# Replacements in a nanobody against the archaeal protein tyrosine phosphatase ARSC2

Target, ARSC2 (arsC): MVWFINPEHHRGGMRLLFVCVGNTCRSQMAEALAKHKGHEAQSAGTSPGSAVAPEAIEAIGEKGIGMGGQYPKSVDDIDTRGFDRIISMGCGVECPRLPMDDDWGIEDPHGGDVAFYRRTRDKIEGLLDLLE

Starting nanobody, numbered sequentially along the chain: QVQLQESGGGLVQPGGSLRLSCAASGSTSSILYMGWYRQVPGKERELVATISDEGDTYFADSARGRFTISRGNAKNTVYLQMNNLKPEDTAVYYCWSLSSENPYGATWGQGTQVTVSS

In silico complex, binder last:
């Protein structure tokens, strides 16, 4: 049992891939939040940036969740065959080469303040709760 | 590395108050965040409150306005002041810390029971 996060693993830990363009904001936060809820998770971008956004790290850290080991990476570096769900973060993301199972339609917080990232974090957490 | 020791839990009537304490020891200069989660049996843990090493605070909606979080004089102890307690606040409360030395995940305490019952 994961004694920090999942008091009851019967909620079905899934293998999740989160995709956006830069893999610096939304998909990185989704990866961290999903792991916290007991899932196996990765994230990737179609055009990855250089680093996870500091505002994302701050917003996630406020919930006691570390993002160590997370970094922007290309969808081309991910073996997508092992995931239960592949999820796009929003309508503005071009993910033509992946079989997307869902599109969460989350506004890109890039360039915004930490308050924007907090709202994004909370929306992602709510959507994760609906996955069952 | 960091070790956490909670105290202050107990039985209280609705409308009452409790103050939880969490003392950190070890590599405490590397702590970025400390805070509290709570867990009702059979449910997932939920965030209650967080305090940063710079004193900034964050509260879940269920705690906002009724709870406050603070650091002690030595900054190695965090307090959760819980006022106007309700039966739905009954849970095991876990202290946690997130450090730059171990950025992969939080360190957790053993938990302290809070019971709000008439």
């Amino acid at each position: 049992m994961v004694w920090f996060i999942n008091p009851e693993h019967h909620r079905g830990g899934m293998r999740l891939l989160f995709v956006c363009v830069g893999n610096t904001c939304r998909s990185q936060m989704a990866e961290a939040l999903a792991k916290h809820k007991g899932h196996e998770a990765q994230s990737a971008g179609t055009s990855p940036g250089s680093a996870v956004a500091p505002e994302a790290i701050e917003a996630i850290g406020e919930k006691g969740i570390g993002m160590g080991g997370q970094y922007p990476k290309s969808v081309d570096d991910i073996d997508t065959r092992g995931f239960d769900r592949i999820i796009s973060m929003g309508c503005g993301v071009e993910c033509p080469r992946l079989p997307m199972d869902d599109d969460w339609g989350i506004e890109d917080p890039h360039g915004g303040d930490v308050a924007f990232y907090r709202r994004t974090r909370d929306k992602i957490e709510g959507l994760l709760d609906l996955l069952e | 590395q960091v070790q956490l020791q909670e105290s202050g839990g107990g039985l209280v009537q609705p409308g009452g108050s409790l103050r939880l304490s969490c003392a950190a020891s070890g590599s405490t200069s590397s702590i970025l965040y400390m805070g509290w989660y709570r867990q009702v049996p059979g449910k997932e843990r939920e965030l209650v409150a967080t305090i940063s090493d710079e004193g900034d605070t964050y509260f879940a909606d269920s705690a906002r306005g009724r709870f406050t979080i603070s650091r002690g004089n030595a900054k190695n102890t965090v307090y959760l002041q819980m006022n106007n307690l309700k039966p739905e606040d009954t849970a095991v409360y876990y202290c946690w810390s997130l450090s730059s030395e171990n950025p992969y995940g939080a360190t957790w305490g053993q938990g302290t029971q809070v019971t709000v019952s008439s």

All structures and outcomes here are model-based predictions, and none has been tested experimentally.

## A106E

Does A106E raise predicted binding over the starting design?

Result: It doesn't; it lowers it. The binder's A106, in CDR3, only grazes target G64, and with glutamate there the model cannot place the binder reliably. A longer, charged side chain may fit this arrangement poorly. The starting design remains the running best.

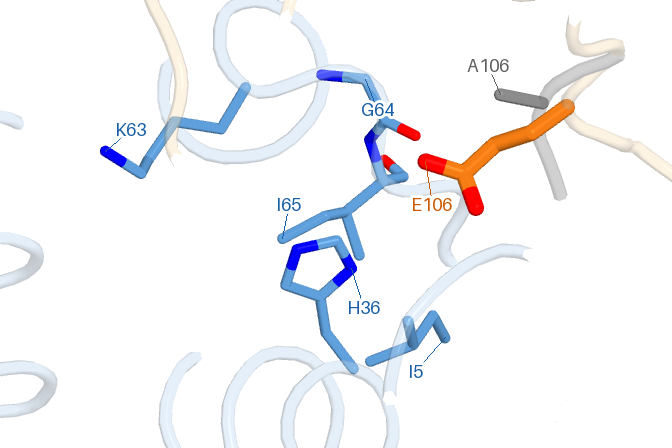
A106E overlaid on the earlier pose near target H36, K63, G64 and I65, with the old side chain gray, the new one orange and the target blue. These views use one predicted model apiece and draw its polar contacts as dashes; some don't hold up in repeat predictions, and the text doesn't count them.

## Y33I + Y58K + L98R

Is predicted binding worse or better with Y33I + Y58K + L98R?

Result: Worse. In the running best, Y33 in CDR1 rests on target G61 and E62, Y58 in CDR2 hydrogen-bonds to target R121, and L98 in CDR3 covers target G61, I65 and G66. The variant has no dependable pose. Losing a flat ring, putting lysine near arginine or burying a charge could each contribute.

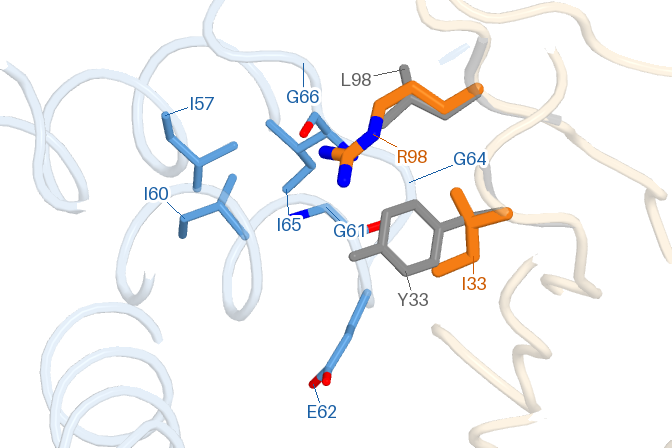
L98R and Y33I overlaid on the earlier pose near target G61, E62, I65 and G66.

## P103E + G105E + A106L

Is P103E + G105E + A106L predicted to outperform the running best?

Result: No; performance is about on par. The pose shifts around these CDR3 replacements. Where P103 made backbone hydrogen bonds with target M67 and G68, E103 keeps the G68 link and bonds to the G69 backbone. E105 finds no lasting partner, while L106 settles against target G64 and I65.

The binder's Y104 moves from target G68 to I57, W96 leaves target K63, and L98 leaves target G66. Gains and losses seem to cancel, and the starting design stays.

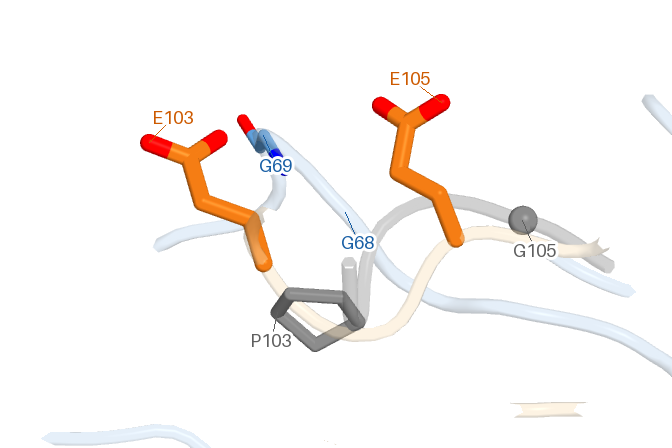
P103E and G105E near target G68 and G69, with the old binder overlaid on the new pose.

## Y58F + Y104P

What happens to predicted binding in the Y58F + Y104P variant?

Result: It likely goes down. Phenylalanine lacks the hydroxyl that lets Y58 bond to target R121. Proline removes the Y104 ring lying on target G68 and restricts the CDR3 backbone. Either could explain why no convincing pose emerges, and neither is kept.

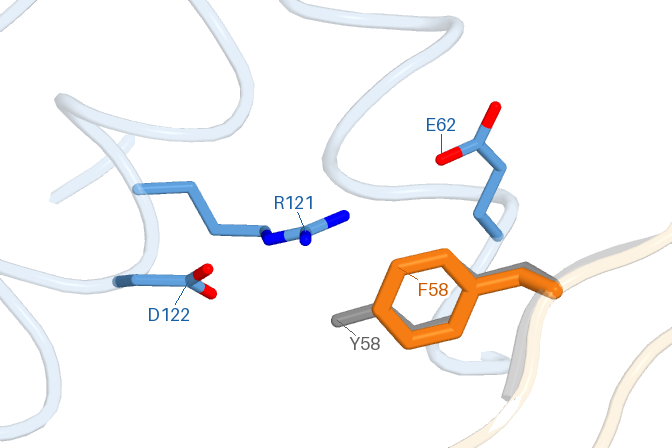
Y58F overlaid on the earlier pose near target E62, R121 and D122.

## Y33F + L98V + P103D

If we swap in Y33F + L98V + P103D, does the modelled hold on the target change?

Result: Yes, it holds on better. F33 keeps tyrosine's contacts with target G61 and E62 and adds E58 on the same helix. The smaller V98 only brushes target I65 and G66. D103 gives up proline's backbone bonds and lightly touches target M67 to G69.

The pose shifts. The binder's framework Y37 now lies against target G64 and bonds to its backbone, W96 trades target K63 for I65, and Y104 stops packing on target G68. The benefit may come from this reseating, though no single replacement can be credited. All three enter the running best.

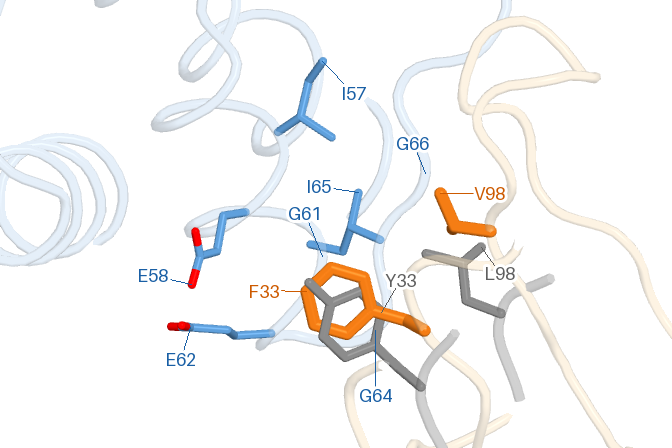
Y33F and L98V near target E58, G61, E62, I65 and G66.

## Y104R + G105I

Does Y104R + G105I raise predicted binding?

Result: It doesn't; it lowers it sharply. The binder's Y104 now rests on target I57 and makes backbone hydrogen bonds with M67 and G68, while G105 skims target G68. The variant cannot be placed reliably. Arginine may be a poor partner for nonpolar I57, or branched isoleucine may crowd the paired backbones.

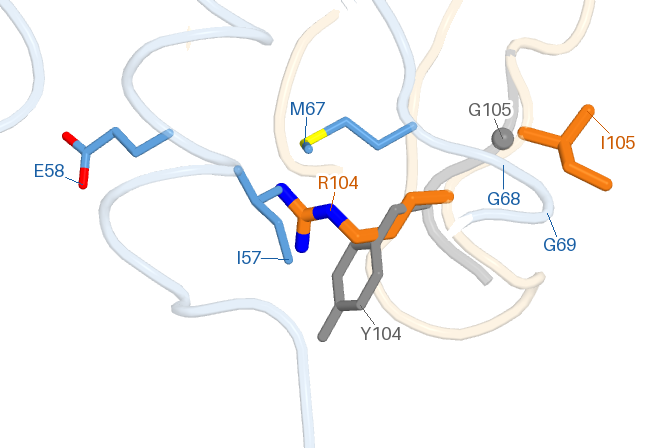
Y104R and G105I overlaid on the earlier pose near target I57, M67 and G68.

## G105A

Is predicted binding worse or better with G105A?

Result: Better. Alanine makes the same glancing contact with target G68 as glycine, so the contacts don't explain the gain. Alanine allows fewer backbone shapes, which may steady CDR3 while adding little bulk. G105A joins the running best.

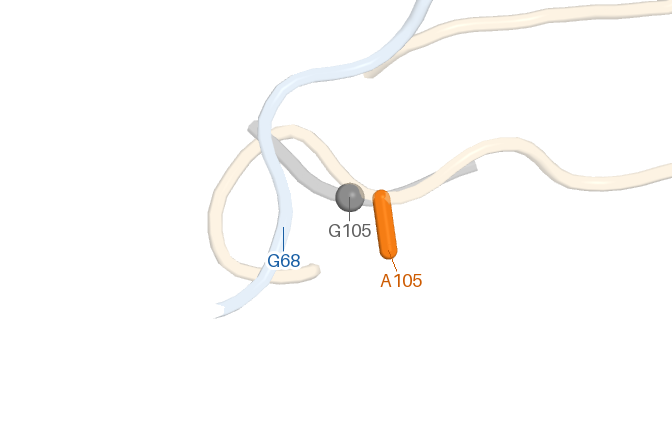
G105A beside target G68.

## F33Y + D103T + Y104F

Is F33Y + D103T + Y104F predicted to outperform the running best?

Result: No; it falls far short, with no trustworthy pose. The variant returns a hydroxyl to the ring on target E58, G61 and E62, and removes one from the ring on target I57. It also replaces D103, which now bonds to the target's G69 backbone. These modest changes are costly together, but their shares are unknown.

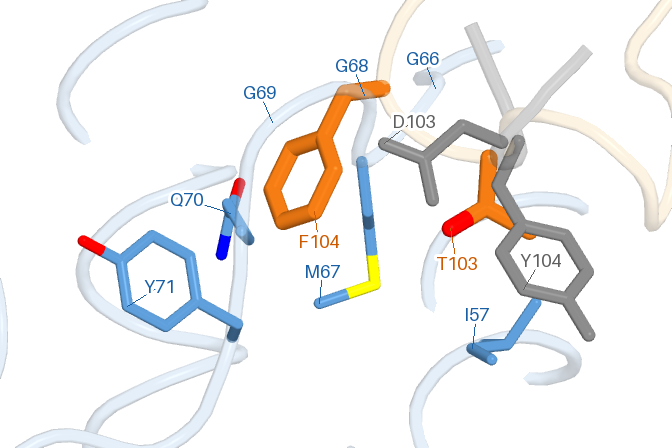
Y104F and D103T overlaid on the earlier pose near target I57 and M67 to G69.

## L32G + V98N + D103N

What happens to predicted binding in the L32G + V98N + D103N variant?

Result: It likely drops steeply, and the pose becomes uncertain. L32 in CDR1 grazes target I57, and V98 grazes target I65 and G66, so the variant strips nonpolar surface from both spots. Asparagine at 103 keeps aspartate's shape but loses its charge, which may weaken the bond to the target's G69 backbone.

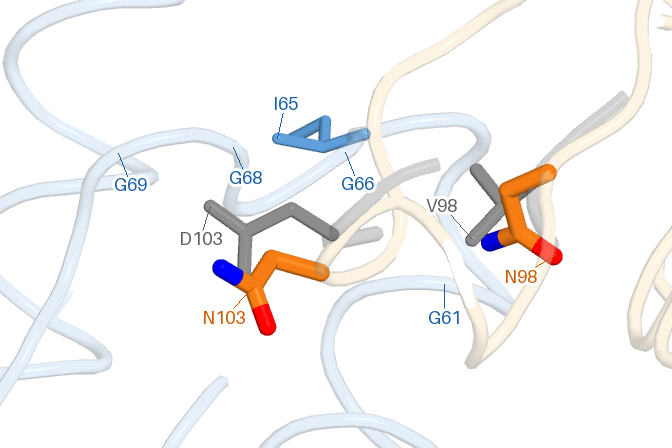
V98N and D103N overlaid on the earlier pose near target I65, G66, G68 and G69.

## D56Y + Y58H + D103E

If we swap in D56Y + Y58H + D103E, does the modelled hold change?

Result: Yes, it loses much of its hold, and no reliable pose remains. D56 in CDR2 sits near the like-charged target E58, so tyrosine might have eased repulsion. But histidine shrinks the Y58 ring, now resting on target K63, and glutamate lengthens the side chain bonded to target G69. E103 appeared in an earlier variant without a net loss, so it cannot simply be blamed.

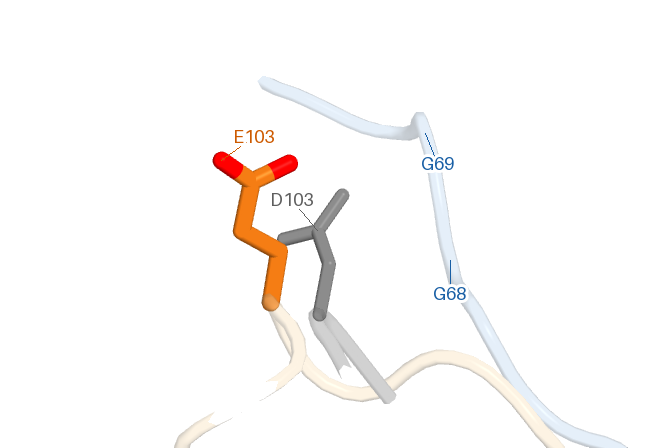
D103E near target G68 and G69.

## T50S

Does T50S raise predicted binding?

Result: It doesn't; it lowers it. Serine at this CDR2 position keeps threonine's hydrogen bond to the target's E62 backbone, but the neighbors rearrange. The binder's Y37 and L47 both lose target G64. Y37 returns to bonding with target H36 and the K63 backbone, and W96 to packing on K63, as in the starting design. Threonine's methyl group may help maintain the newer seating, and T50 stays.

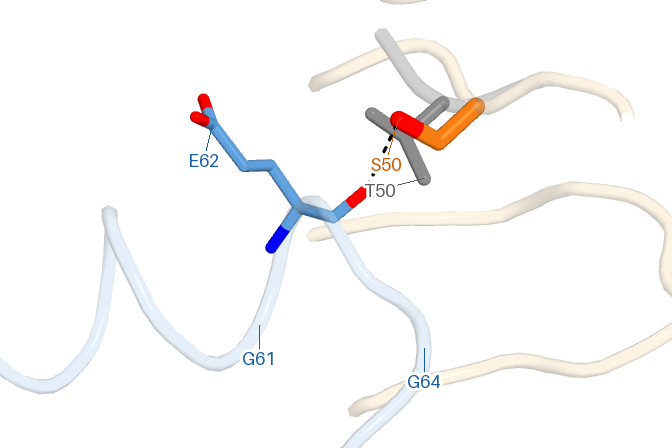
T50S near target G61, E62 and G64.

## S30R + A106E

Is predicted binding worse or better with S30R + A106E?

Result: Better. Neither serine nor arginine at CDR1 position 30 keeps in touch with the target. A106 had no lasting contact either, but E106 lies against target G66 and hydrogen-bonds to its backbone. The binder's D103 meanwhile loses its bond to target G69.

A106E alone hurt the starting design, so the reseated interface may now give glutamate a backbone partner, although S30R could also contribute. Both enter the running best.

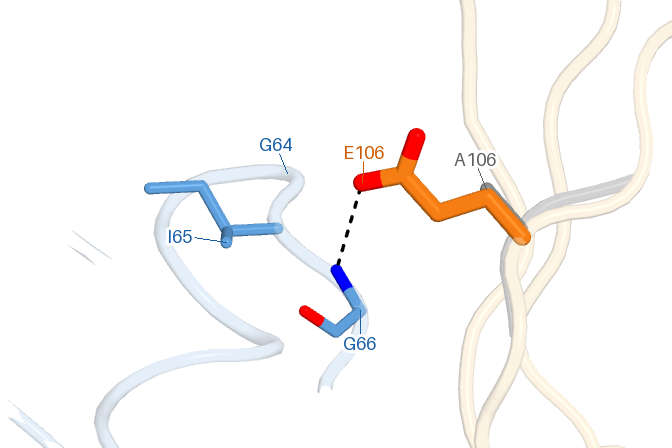
A106E near target G64, I65 and G66.

## F33Y + Y104I + E106N

Is F33Y + Y104I + E106N predicted to outperform the running best?

Result: No; it underperforms badly and has no credible pose. Position 33 gains a hydroxyl against the target helix, position 104 loses its ring on target I57, and the shorter, neutral N106 may not reach the target's G66 backbone. Any of these could be responsible.

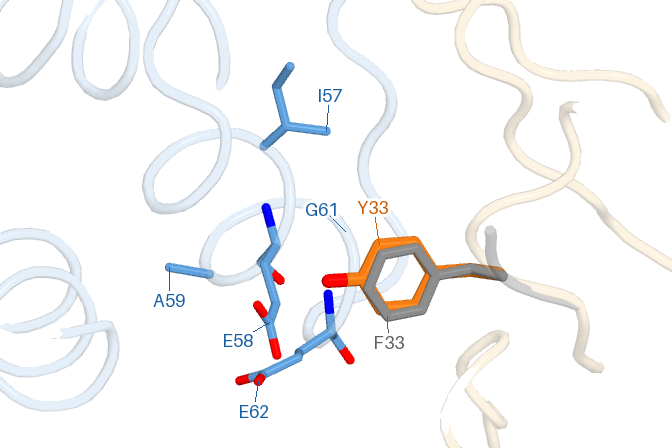
F33Y overlaid on the earlier pose near target E58, G61 and E62.

## T28I + S29F + Y58E

What happens to predicted binding in the T28I + S29F + Y58E variant?

Result: It likely stays put. CDR1 positions 28 and 29 make no lasting target contact before or after. E58 in the binder replaces tyrosine's packing on target K63 with a salt bridge, but also comes close to target E62, so attraction and repulsion may offset each other. The binder's E106 adds contact with target I65. The running best is unchanged.

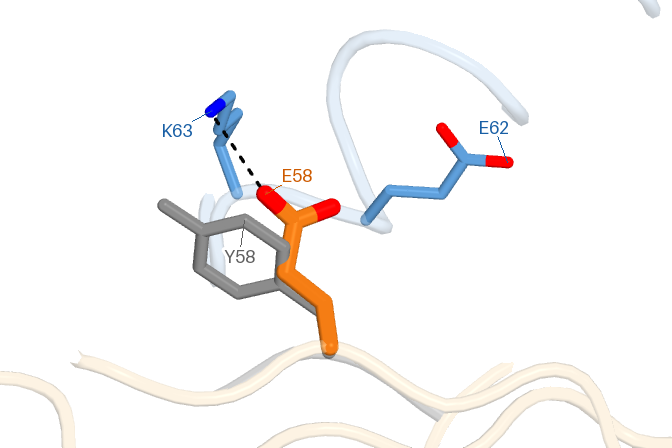
Y58E near target E62 and K63.

## D103I

If we swap in D103I, does the modelled hold change?

Result: Yes, it loses hold dramatically, and the binder cannot be placed with confidence. D103 by now only skims target M67, G68 and G69, so its contacts don't account for a loss this large. A branched, nonpolar side chain may distort CDR3 or sit badly beside the target's polar backbone. D103 stays.

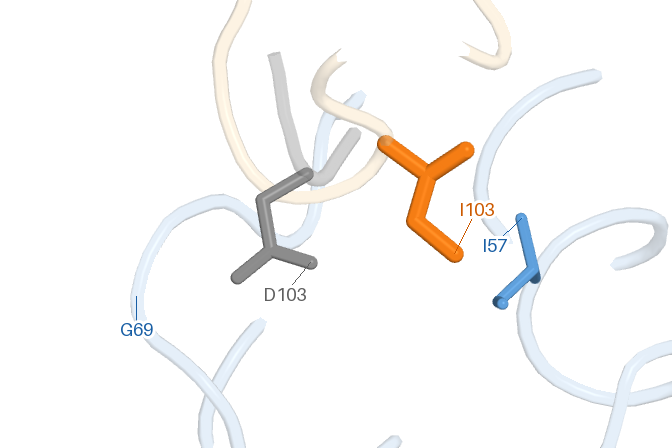
D103I overlaid on the earlier pose near target I57 and G69.

## F33I + Y58K

Does F33I + Y58K raise predicted binding?

Result: It doesn't; it lowers it greatly, leaving no dependable pose. Isoleucine removes the flat ring covering target E58, G61 and E62, and lysine puts a positive charge where Y58 rested on target K63. Both are plausible causes, and neither was tried alone.

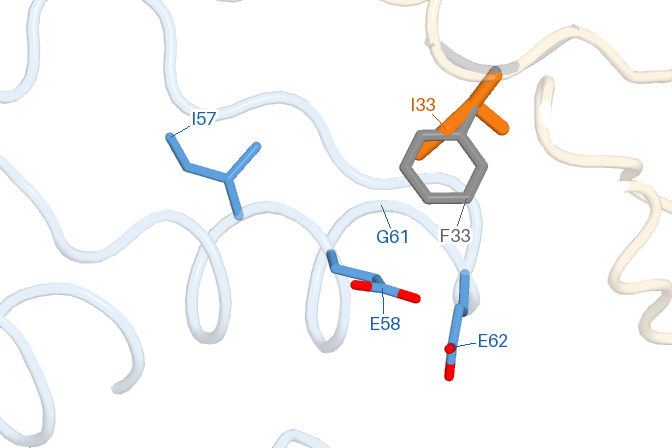
F33I overlaid on the earlier pose near target E58, G61 and E62.

## What this target wants from a binder

The best design carries S30R + Y33F + L98V + P103D + G105A + A106E. It has a confidently modelled interface and is predicted to bind far better than the start.

Final nanobody: QVQLQESGGGLVQPGGSLRLSCAASGSTSRILFMGWYRQVPGKERELVATISDEGDTYFADSARGRFTISRGNAKNTVYLQMNNLKPEDTAVYYCWSVSSENDYAETWGQGTQVTVSS

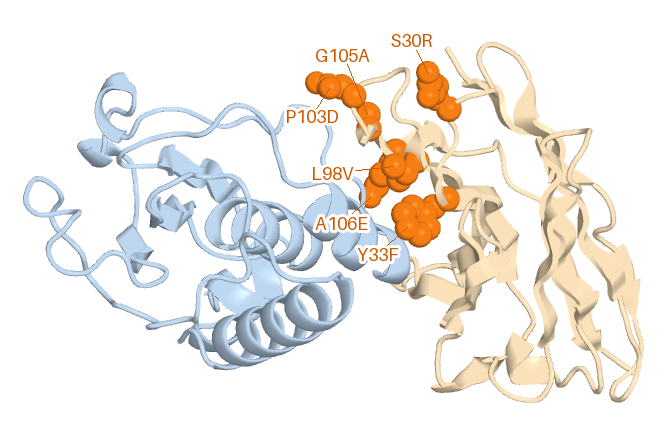
The final complex, with the target pale blue, the binder pale orange and side chains that differ from the start as orange spheres.

The site is a target helix spanning I57 to K63 and the glycine-rich loop from G64 to G69. Glycines leave backbone exposed, and the predictions favor covering it with flat rings and supplying hydrogen-bond partners.

On the helix, they favor the binder's F33 across target E58, G61 and E62, and T50 bonded to the E62 backbone. Y58 rests on target K63, and a variant with glutamate there does about as well. The binder's E54 and D56 remain near the like-charged target E58, with no evidence that relieving this helps.

Along the loop, the binder's Y37, L47 and W96 gather around target G64, with Y37 bonding to its backbone. Y104 covers target I57 and pairs its backbone with M67 and G68, while E106, in this pose, bonds to the G66 backbone. Despite their light contacts, the predictions also favor aspartate at binder position 103 and a small alanine at 105.

The clearest things to avoid in this pose are serine at 50 and isoleucine at 103, each predicted to hurt on its own. Variants that replace Y104, put isoleucine at 33 or lysine at 58, or make 98 polar also fare poorly, though always alongside other replacements.